# Substitutions in a nanobody directed at a cupin domain-containing protein

The target is a cupin domain-containing protein from Actinomycetota.

Target sequence: MERWHLPSIEANGKREPRVLFSRPGCRAVLIDLNAGDELGAHRLHEHAVVEVVSGRLGLGVDGHDVECDAGTLLTFTPGETRSVRALEASRLLLLLAPWPGEGHFRDGEDADPKRMPANAAAPPLAP

Starting nanobody, numbered sequentially along the chain: DVQLVESGGGLVQPGGSLRLSCAASESISNILFMAWYRQGPGEQRELVAVIARSGTTVYADSVKGRFTISRDNAKNMVYLLMSNLRPEDTAVYYCNRSRDGPWGQGTQVTVSS

Modelled complex:
Amino acid sequence: MERWHLPSIEANGKREPRVLFSRPGCRAVLIDLNAGDELGAHRLHEHAVVEVVSGRLGLGVDGHDVECDAGTLLTFTPGETRSVRALEASRLLLLLAPWPGEGHFRDGEDADPKRMPANAAAPPLAP
Amino acid sequence: DVQLVESGGGLVQPGGSLRLSCAASESISNILFMAWYRQGPGEQRELVAVIARSGTTVYADSVKGRFTISRDNAKNMVYLLMSNLRPEDTAVYYCNRSRDGPWGQGTQVTVSS
Repeated sequence: MERWHLPSIEANGKREPRVLFSRPGCRAVLIDLNAGDELGAHRLHEHAVVEVVSGRLGLGVDGHDVECDAGTLLTFTPGETRSVRALEASRLLLLLAPWPGEGHFRDGEDADPKRMPANAAAPPLAP
Repeated sequence: DVQLVESGGGLVQPGGSLRLSCAASESISNILFMAWYRQGPGEQRELVAVIARSGTTVYADSVKGRFTISRDNAKNMVYLLMSNLRPEDTAVYYCNRSRDGPWGQGTQVTVSS
């Protein structure tokens, strides 16, 4: 059993996405955003679950924008275009399943090493 | 699709003021975010200011205290009031809902003595 306490993970000064874990079938990513930061519209190949851990932000799905705060849980289906903009310093949990989704990599294409960077990881709490 | 047309740019001296306008082709009342971006010569486009439907604003550090974003939903207008302009504010200014485009022609602001 591995565990994280998402609110207490130290903020990353680089504000890069950090992998909590990535396994066949499931990938979890922590995303920290400064006020005004945005993640551009993009399409995912996986079902996605997003939880707002802290802060306040807006999310856009197919022309529908909603404002969300801490404790909000959202789900997205594969192929939906979505965007994110933070209104204040914010933290999101992104869970992707199944990982990788159908069509995420083209046939014969190896997994992109950038999806598991050694310098952008948040290790679990010590046993 | 909402069409957005920027206007109000021009040539000003350092320390001067301008108000930029963004006219929307449809109602903006249901649009959560309206924003101003700018792109200087040889630079990437950057966020300048955001205003949410709630009235909450966010500013780039370089413009805090000098620029004010506002929206007038009744007129379908978004404004950027720029005060105490500096040469580094020289850029094409764009109005948009997000960084993903599409982008209009923008409005040129040139700050020069």

All structures and binding changes here are computed rather than measured, and reflect how a prediction model judges each variant's interface.

## Step 1. Positions 33 and 100

Substituting F to N at position 33 and D to Y at position 100 is predicted to render the binder far less potent than the starting design, the initial reference. Originally, F33 in CDR1 rests against target G58, R85 and L87, while D100 in CDR3 touches target G40 and hydrogen-bonds to the backbone of A41. The variant has no reliable pose, so the two effects cannot be separated, and neither substitution is kept.

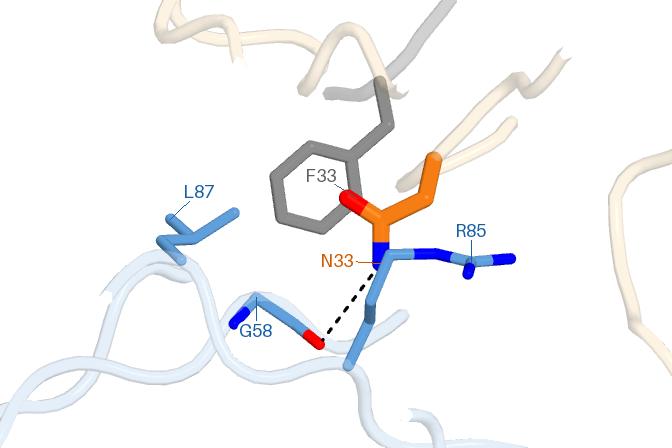
F to N at position 33 beside target G58, R85 and L87, with the old side chain gray, the new one orange and target residues blue. The close-ups each come from a single predicted structure, whose polar contacts are dashed; some don't hold up in repeat predictions, and the text doesn't count them.

## Step 2. Positions 54 and 55

The variant with S to K at position 54 and G to L at position 55, both in CDR2, gains predicted affinity. Whereas S54 only grazes target E67, K54 lies against target D65 and hydrogen-bonds to its backbone. Position 55 makes no lasting contact before or after. Elsewhere, binder R53 gains a salt bridge to D65, and binder L32 and F33 reach target L59 and S83, respectively. Added positive charge plausibly suits this acidic strand, although neither substitution is tested alone. The pair enters the reference.

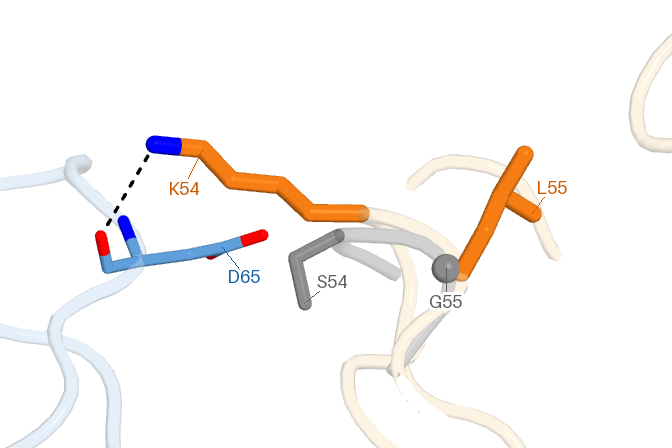
S to K at position 54 and G to L at position 55 near target D65, with the old binder laid onto the new pose.

## Step 3. Position 34

Carrying M to L at position 34, the binder is expected to attach about as firmly as the reference. Neither side chain at this CDR1 position steadily engages the target, which may explain why exchanging one hydrophobic residue for another matters little. M34 stays.

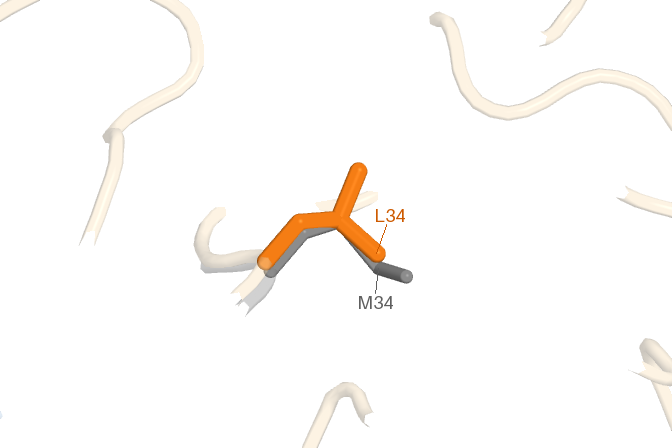
M to L at position 34, with no target residue close enough to draw.

## Step 4. Positions 33 and 54

With F to I at position 33 and K to R at position 54, the modelled complex seems far more loosely bound. In the reference, F33 covers target G58, S83, V84 and R85, and K54 meets target D65; the variant cannot be placed with confidence. Arginine preserves the charge, whereas isoleucine lacks the flat aromatic face, making position 33 the likelier, though unproven, cause. The reference stands.

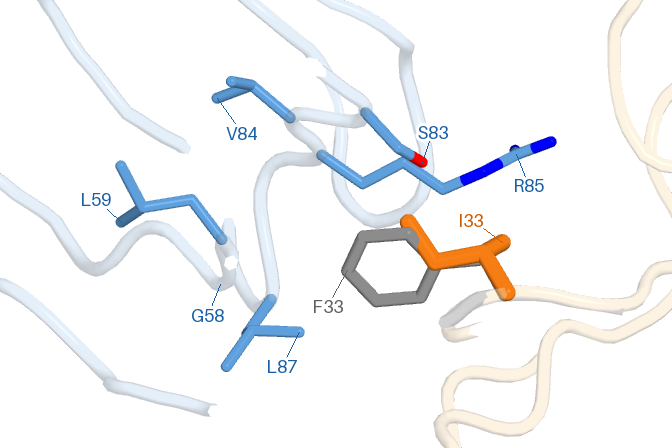
F to I at position 33, laid onto the earlier pose, near target G58, S83, V84 and R85.

## Step 5. Positions 58 and 98

Substituting V to F at position 58 and S to R at position 98 may, by prediction, leave the binder far less potent. V58 in CDR2 fits against target A35, G36 and L87, and S98 in CDR3 hydrogen-bonds to target E38. Both replacements are much larger and could crowd these loops, but no dependable pose emerges to show it. Both are discarded.

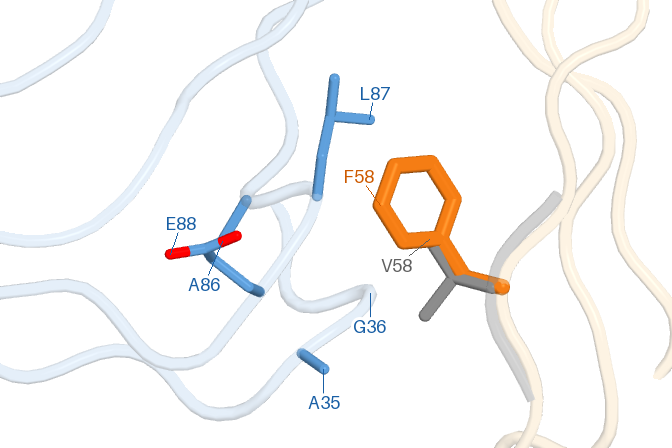
V to F at position 58, laid onto the earlier pose, near target A35, G36 and L87.

## Step 6. Position 53

The variant with R to I at position 53 loses predicted affinity. Isoleucine at this CDR2 site still touches target D65 but cannot form arginine's salt bridge, which probably contributes to the loss. Binder V58 also leaves target G36, and binder R97 loses a backbone hydrogen bond to target R85. A backbone hydrogen bond gained between binder K54 and D65 apparently does not compensate, and R53 stays.

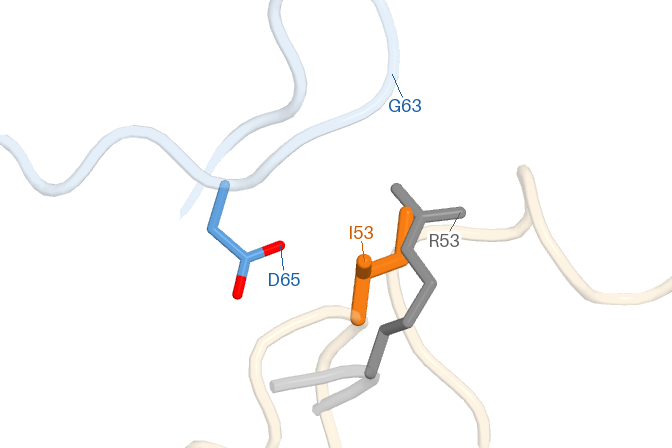
R to I at position 53 beside target G63 and D65.

## Step 7. Position 53

Carrying R to K at position 53, the binder is expected to attach less firmly. Lysine keeps the positive charge yet makes no sustained target contact, so the salt bridge to target D65 disappears. Binder F33 also loses target S83, and binder R97 again loses its bond to target R85. Charge alone thus seems insufficient: arginine's longer reach and forked hydrogen-bonding group may be what secures D65. The reference keeps R53.

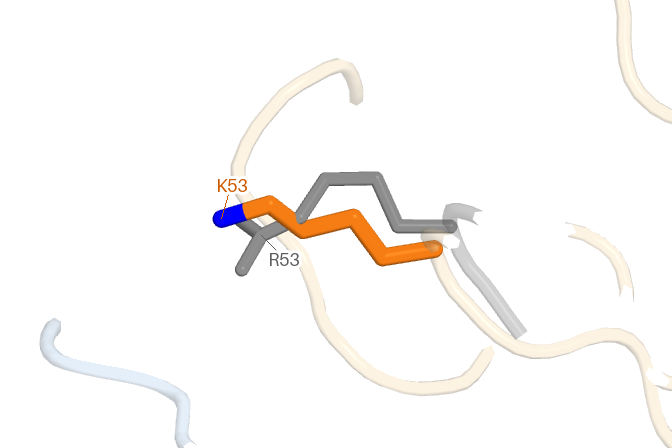
R to K at position 53, with the old binder laid onto the new pose and no target residue near enough to draw.

## Step 8. Positions 30 and 99

With N to G at position 30 and R to E at position 99, the modelled complex seems more tightly bound. In CDR3, E99 preserves the backbone hydrogen bond that R99 makes to target E38 and adds a salt bridge to target R15. That attraction may outweigh the cost of placing a negative charge near E38. Position 30 in CDR1 has no stable contact in either form, though an indirect contribution from glycine cannot be excluded. Both substitutions join the reference.

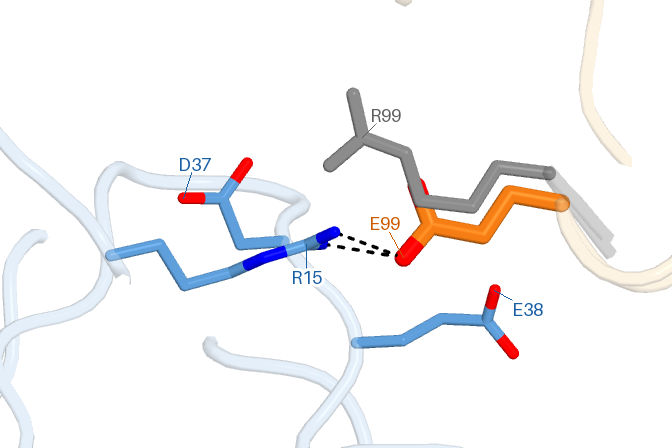
R to E at position 99 beside target R15, D37 and E38.

## Step 9. Positions 33 and 53

Substituting F to I at position 33 and R to L at position 53 is predicted to make the binder far less potent. The pair removes both the ring lying on target G58 and S83 to R85 and the charge paired with target D65. No trustworthy pose remains. Aliphatic side chains probably replace neither function, and the reference is unchanged.

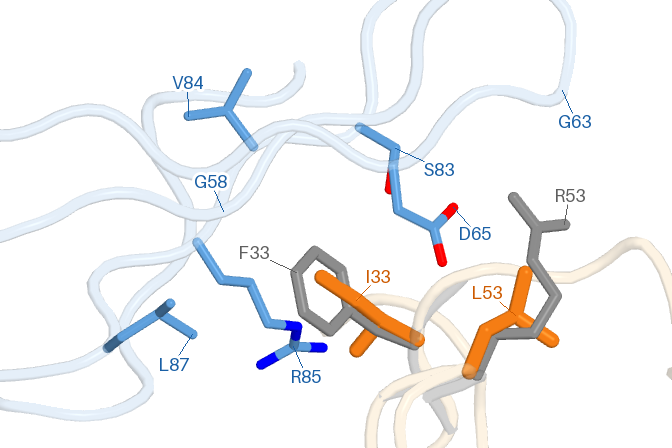
F to I at position 33 and R to L at position 53, laid onto the earlier pose, near target G58, D65 and R85.

## Step 10. Position 32

The variant with L to Q at position 32 suffers a large loss of predicted affinity. L32 in CDR1 nestles against target L59 and D65, whereas the glutamine variant finds no convincing placement. Because this substitution stands alone, the effect belongs to position 32. A polar amide is presumably a poor partner for the hydrophobic L59, being costly to withdraw from water. L32 is retained.

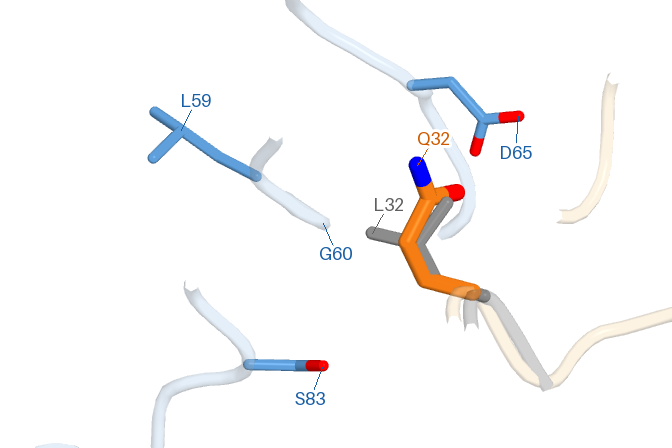
L to Q at position 32, laid onto the earlier pose, near target L59, G60, D65 and S83.

## Step 11. Positions 33 and 54

Carrying F to W at position 33 and K to Y at position 54, the binder is expected to attach far less firmly. Tryptophan is aromatic but may be too large for the space F33 occupies over target G58 and S83 to R85, while tyrosine removes a positive charge beside target D65. Without a reliable pose, either explanation remains open. Neither substitution is carried forward.

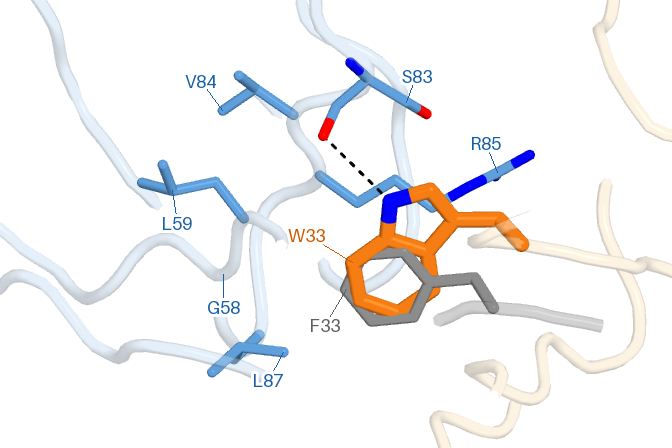
F to W at position 33 near target G58, S83, V84 and R85.

## Step 12. Positions 50 and 98

With V to F at position 50 and S to A at position 98, the modelled complex seems much more loosely bound. V50 in CDR2 sits against target G36 and R85, where a phenyl ring may not fit. Alanine, lacking serine's hydroxyl, may forfeit the hydrogen bond to target E38. The variant's geometry is too uncertain to distinguish these possibilities, and the reference holds.

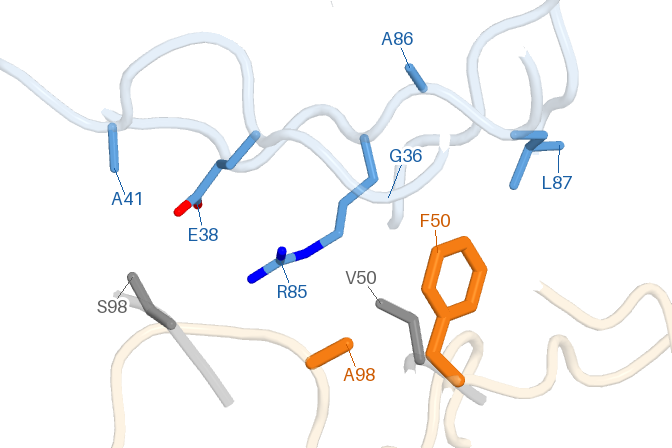
V to F at position 50 and S to A at position 98 near target G36, E38 and R85.

## Step 13. Positions 33 and 35

Substituting F to I at position 33 and A to P at position 35 is predicted to render the binder much less potent. Binder A35 only brushes target R85, but proline restricts the backbone and could distort this end of CDR1. That would compound the loss of the ring against target G58 and S83 to R85. No credible pose is found, and both substitutions are dropped.

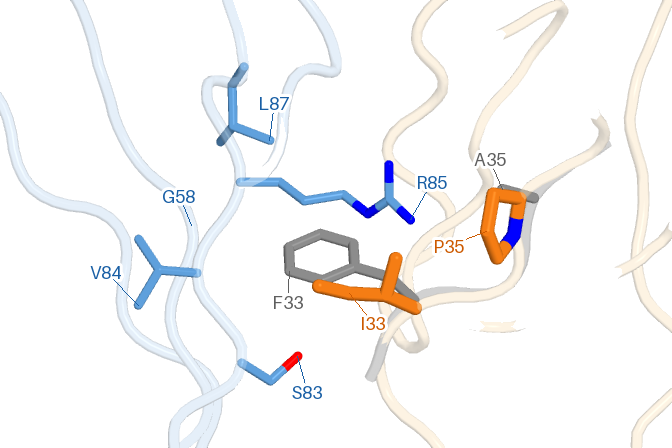
F to I at position 33 and A to P at position 35, laid onto the earlier pose, near target G58, S83 and R85.

## Step 14. Position 34

The variant with M to L at position 34, now made in the reference containing G30 and E99, roughly keeps its predicted affinity. As in step 3, neither residue maintains contact with the target, suggesting that this conservative exchange is tolerated in both backgrounds. Methionine remains.

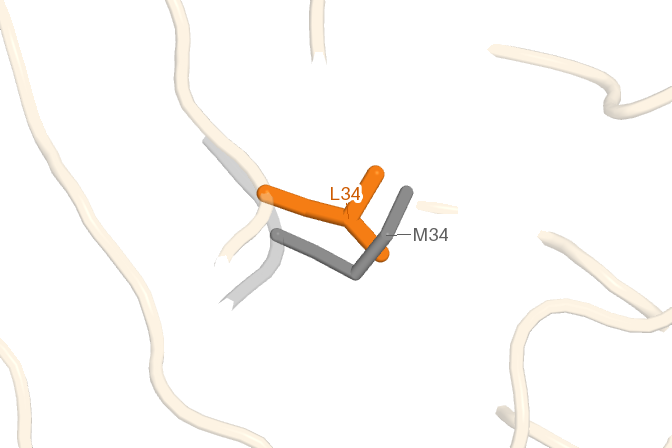
M to L at position 34, with no target residue within drawing distance.

## Step 15. Position 56

Carrying T to G at position 56, the binder is expected to attach more firmly. T56 in CDR2 only skims target E67, and glycine makes no persistent contact. The gain appears next door, where binder L55 now settles against target G58, D65 and E67. Glycine permits backbone angles that threonine disfavors, so it may let the loop turn this leucine toward the target. The variant becomes the reference.

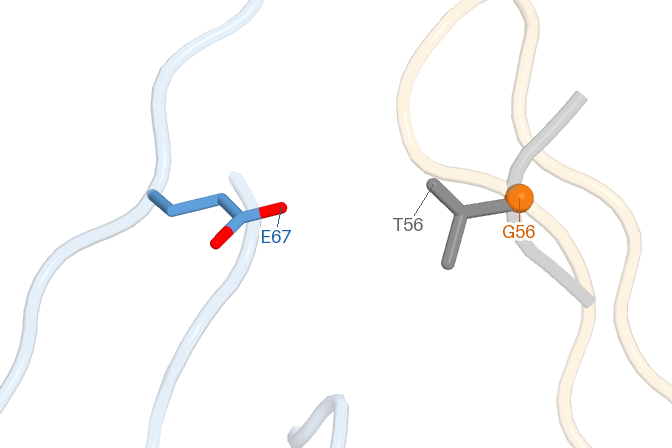
T to G at position 56 beside target E67.

## Step 16. Position 33

With F to R at position 33, the modelled complex seems far more loosely bound. Phenylalanine's fit against target G58, S83, V84 and R85 gives way to no well-defined pose. This substitution isolates position 33: a flexible, charged chain probably cannot reproduce the ring's packing and may be repelled by target R85. F33 is kept.

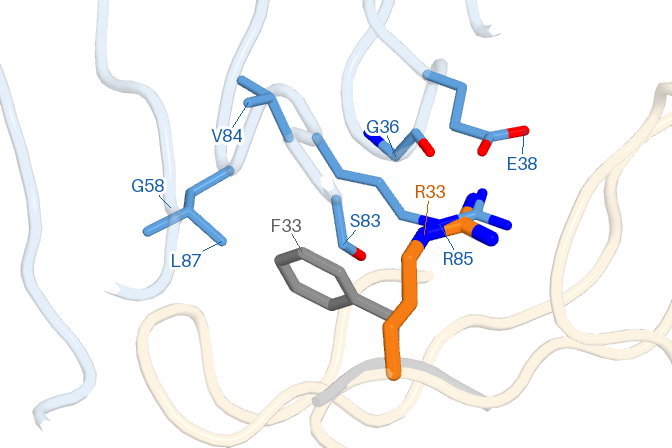
F to R at position 33, laid onto the earlier pose, near target G58, S83, V84 and R85.

## The resulting design and the target's preferences

The best design is the reference from step 15, combining N to G at position 30, S to K at position 54, G to L at position 55, T to G at position 56 and R to E at position 99. Its predicted binding is far better than that of the starting design, and its interface is modelled with moderate confidence.

Final sequence: DVQLVESGGGLVQPGGSLRLSCAASESISGILFMAWYRQGPGEQRELVAVIARKLGTVYADSVKGRFTISRDNAKNMVYLLMSNLRPEDTAVYYCNRSEDGPWGQGTQVTVSS

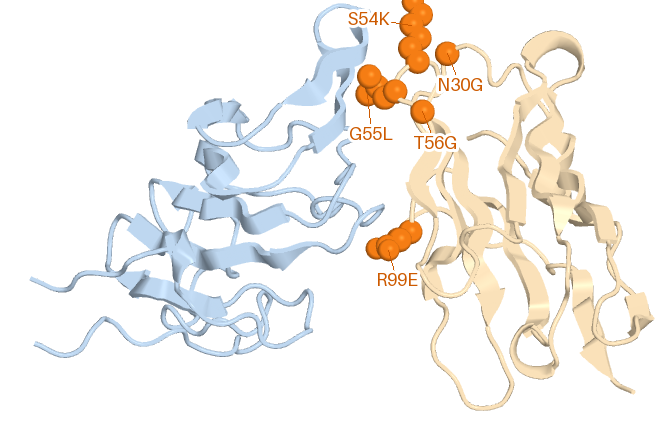
The whole final complex, with the target pale blue, the binder pale orange and side chains that differ from the start as orange spheres.

The predictions favor a hydrophobic center in CDR1, with leucine at position 32 against target L59 and phenylalanine at position 33 over target G58 and S83 to R85. Along the target's acidic strand, D65 to E67, they favor arginine at position 53 for its salt bridge, the pair K54 and L55, and a flexible glycine at position 56. Binder V50 and V58 provide compact packing around target G36, supported by framework L47, while framework Y37 hydrogen-bonds to target R85. In CDR3, the favored design offers a small polar S98 to target E38 and an acidic E99 to target R15.

The predictions argue against glutamine at position 32, isoleucine or even lysine at position 53, and every tested replacement of F33, although only arginine is tried there alone. Bulky rings at positions 50 and 58, replacement of S98 and proline at position 35 also appear best avoided, with the reservation that this evidence comes only from paired substitutions.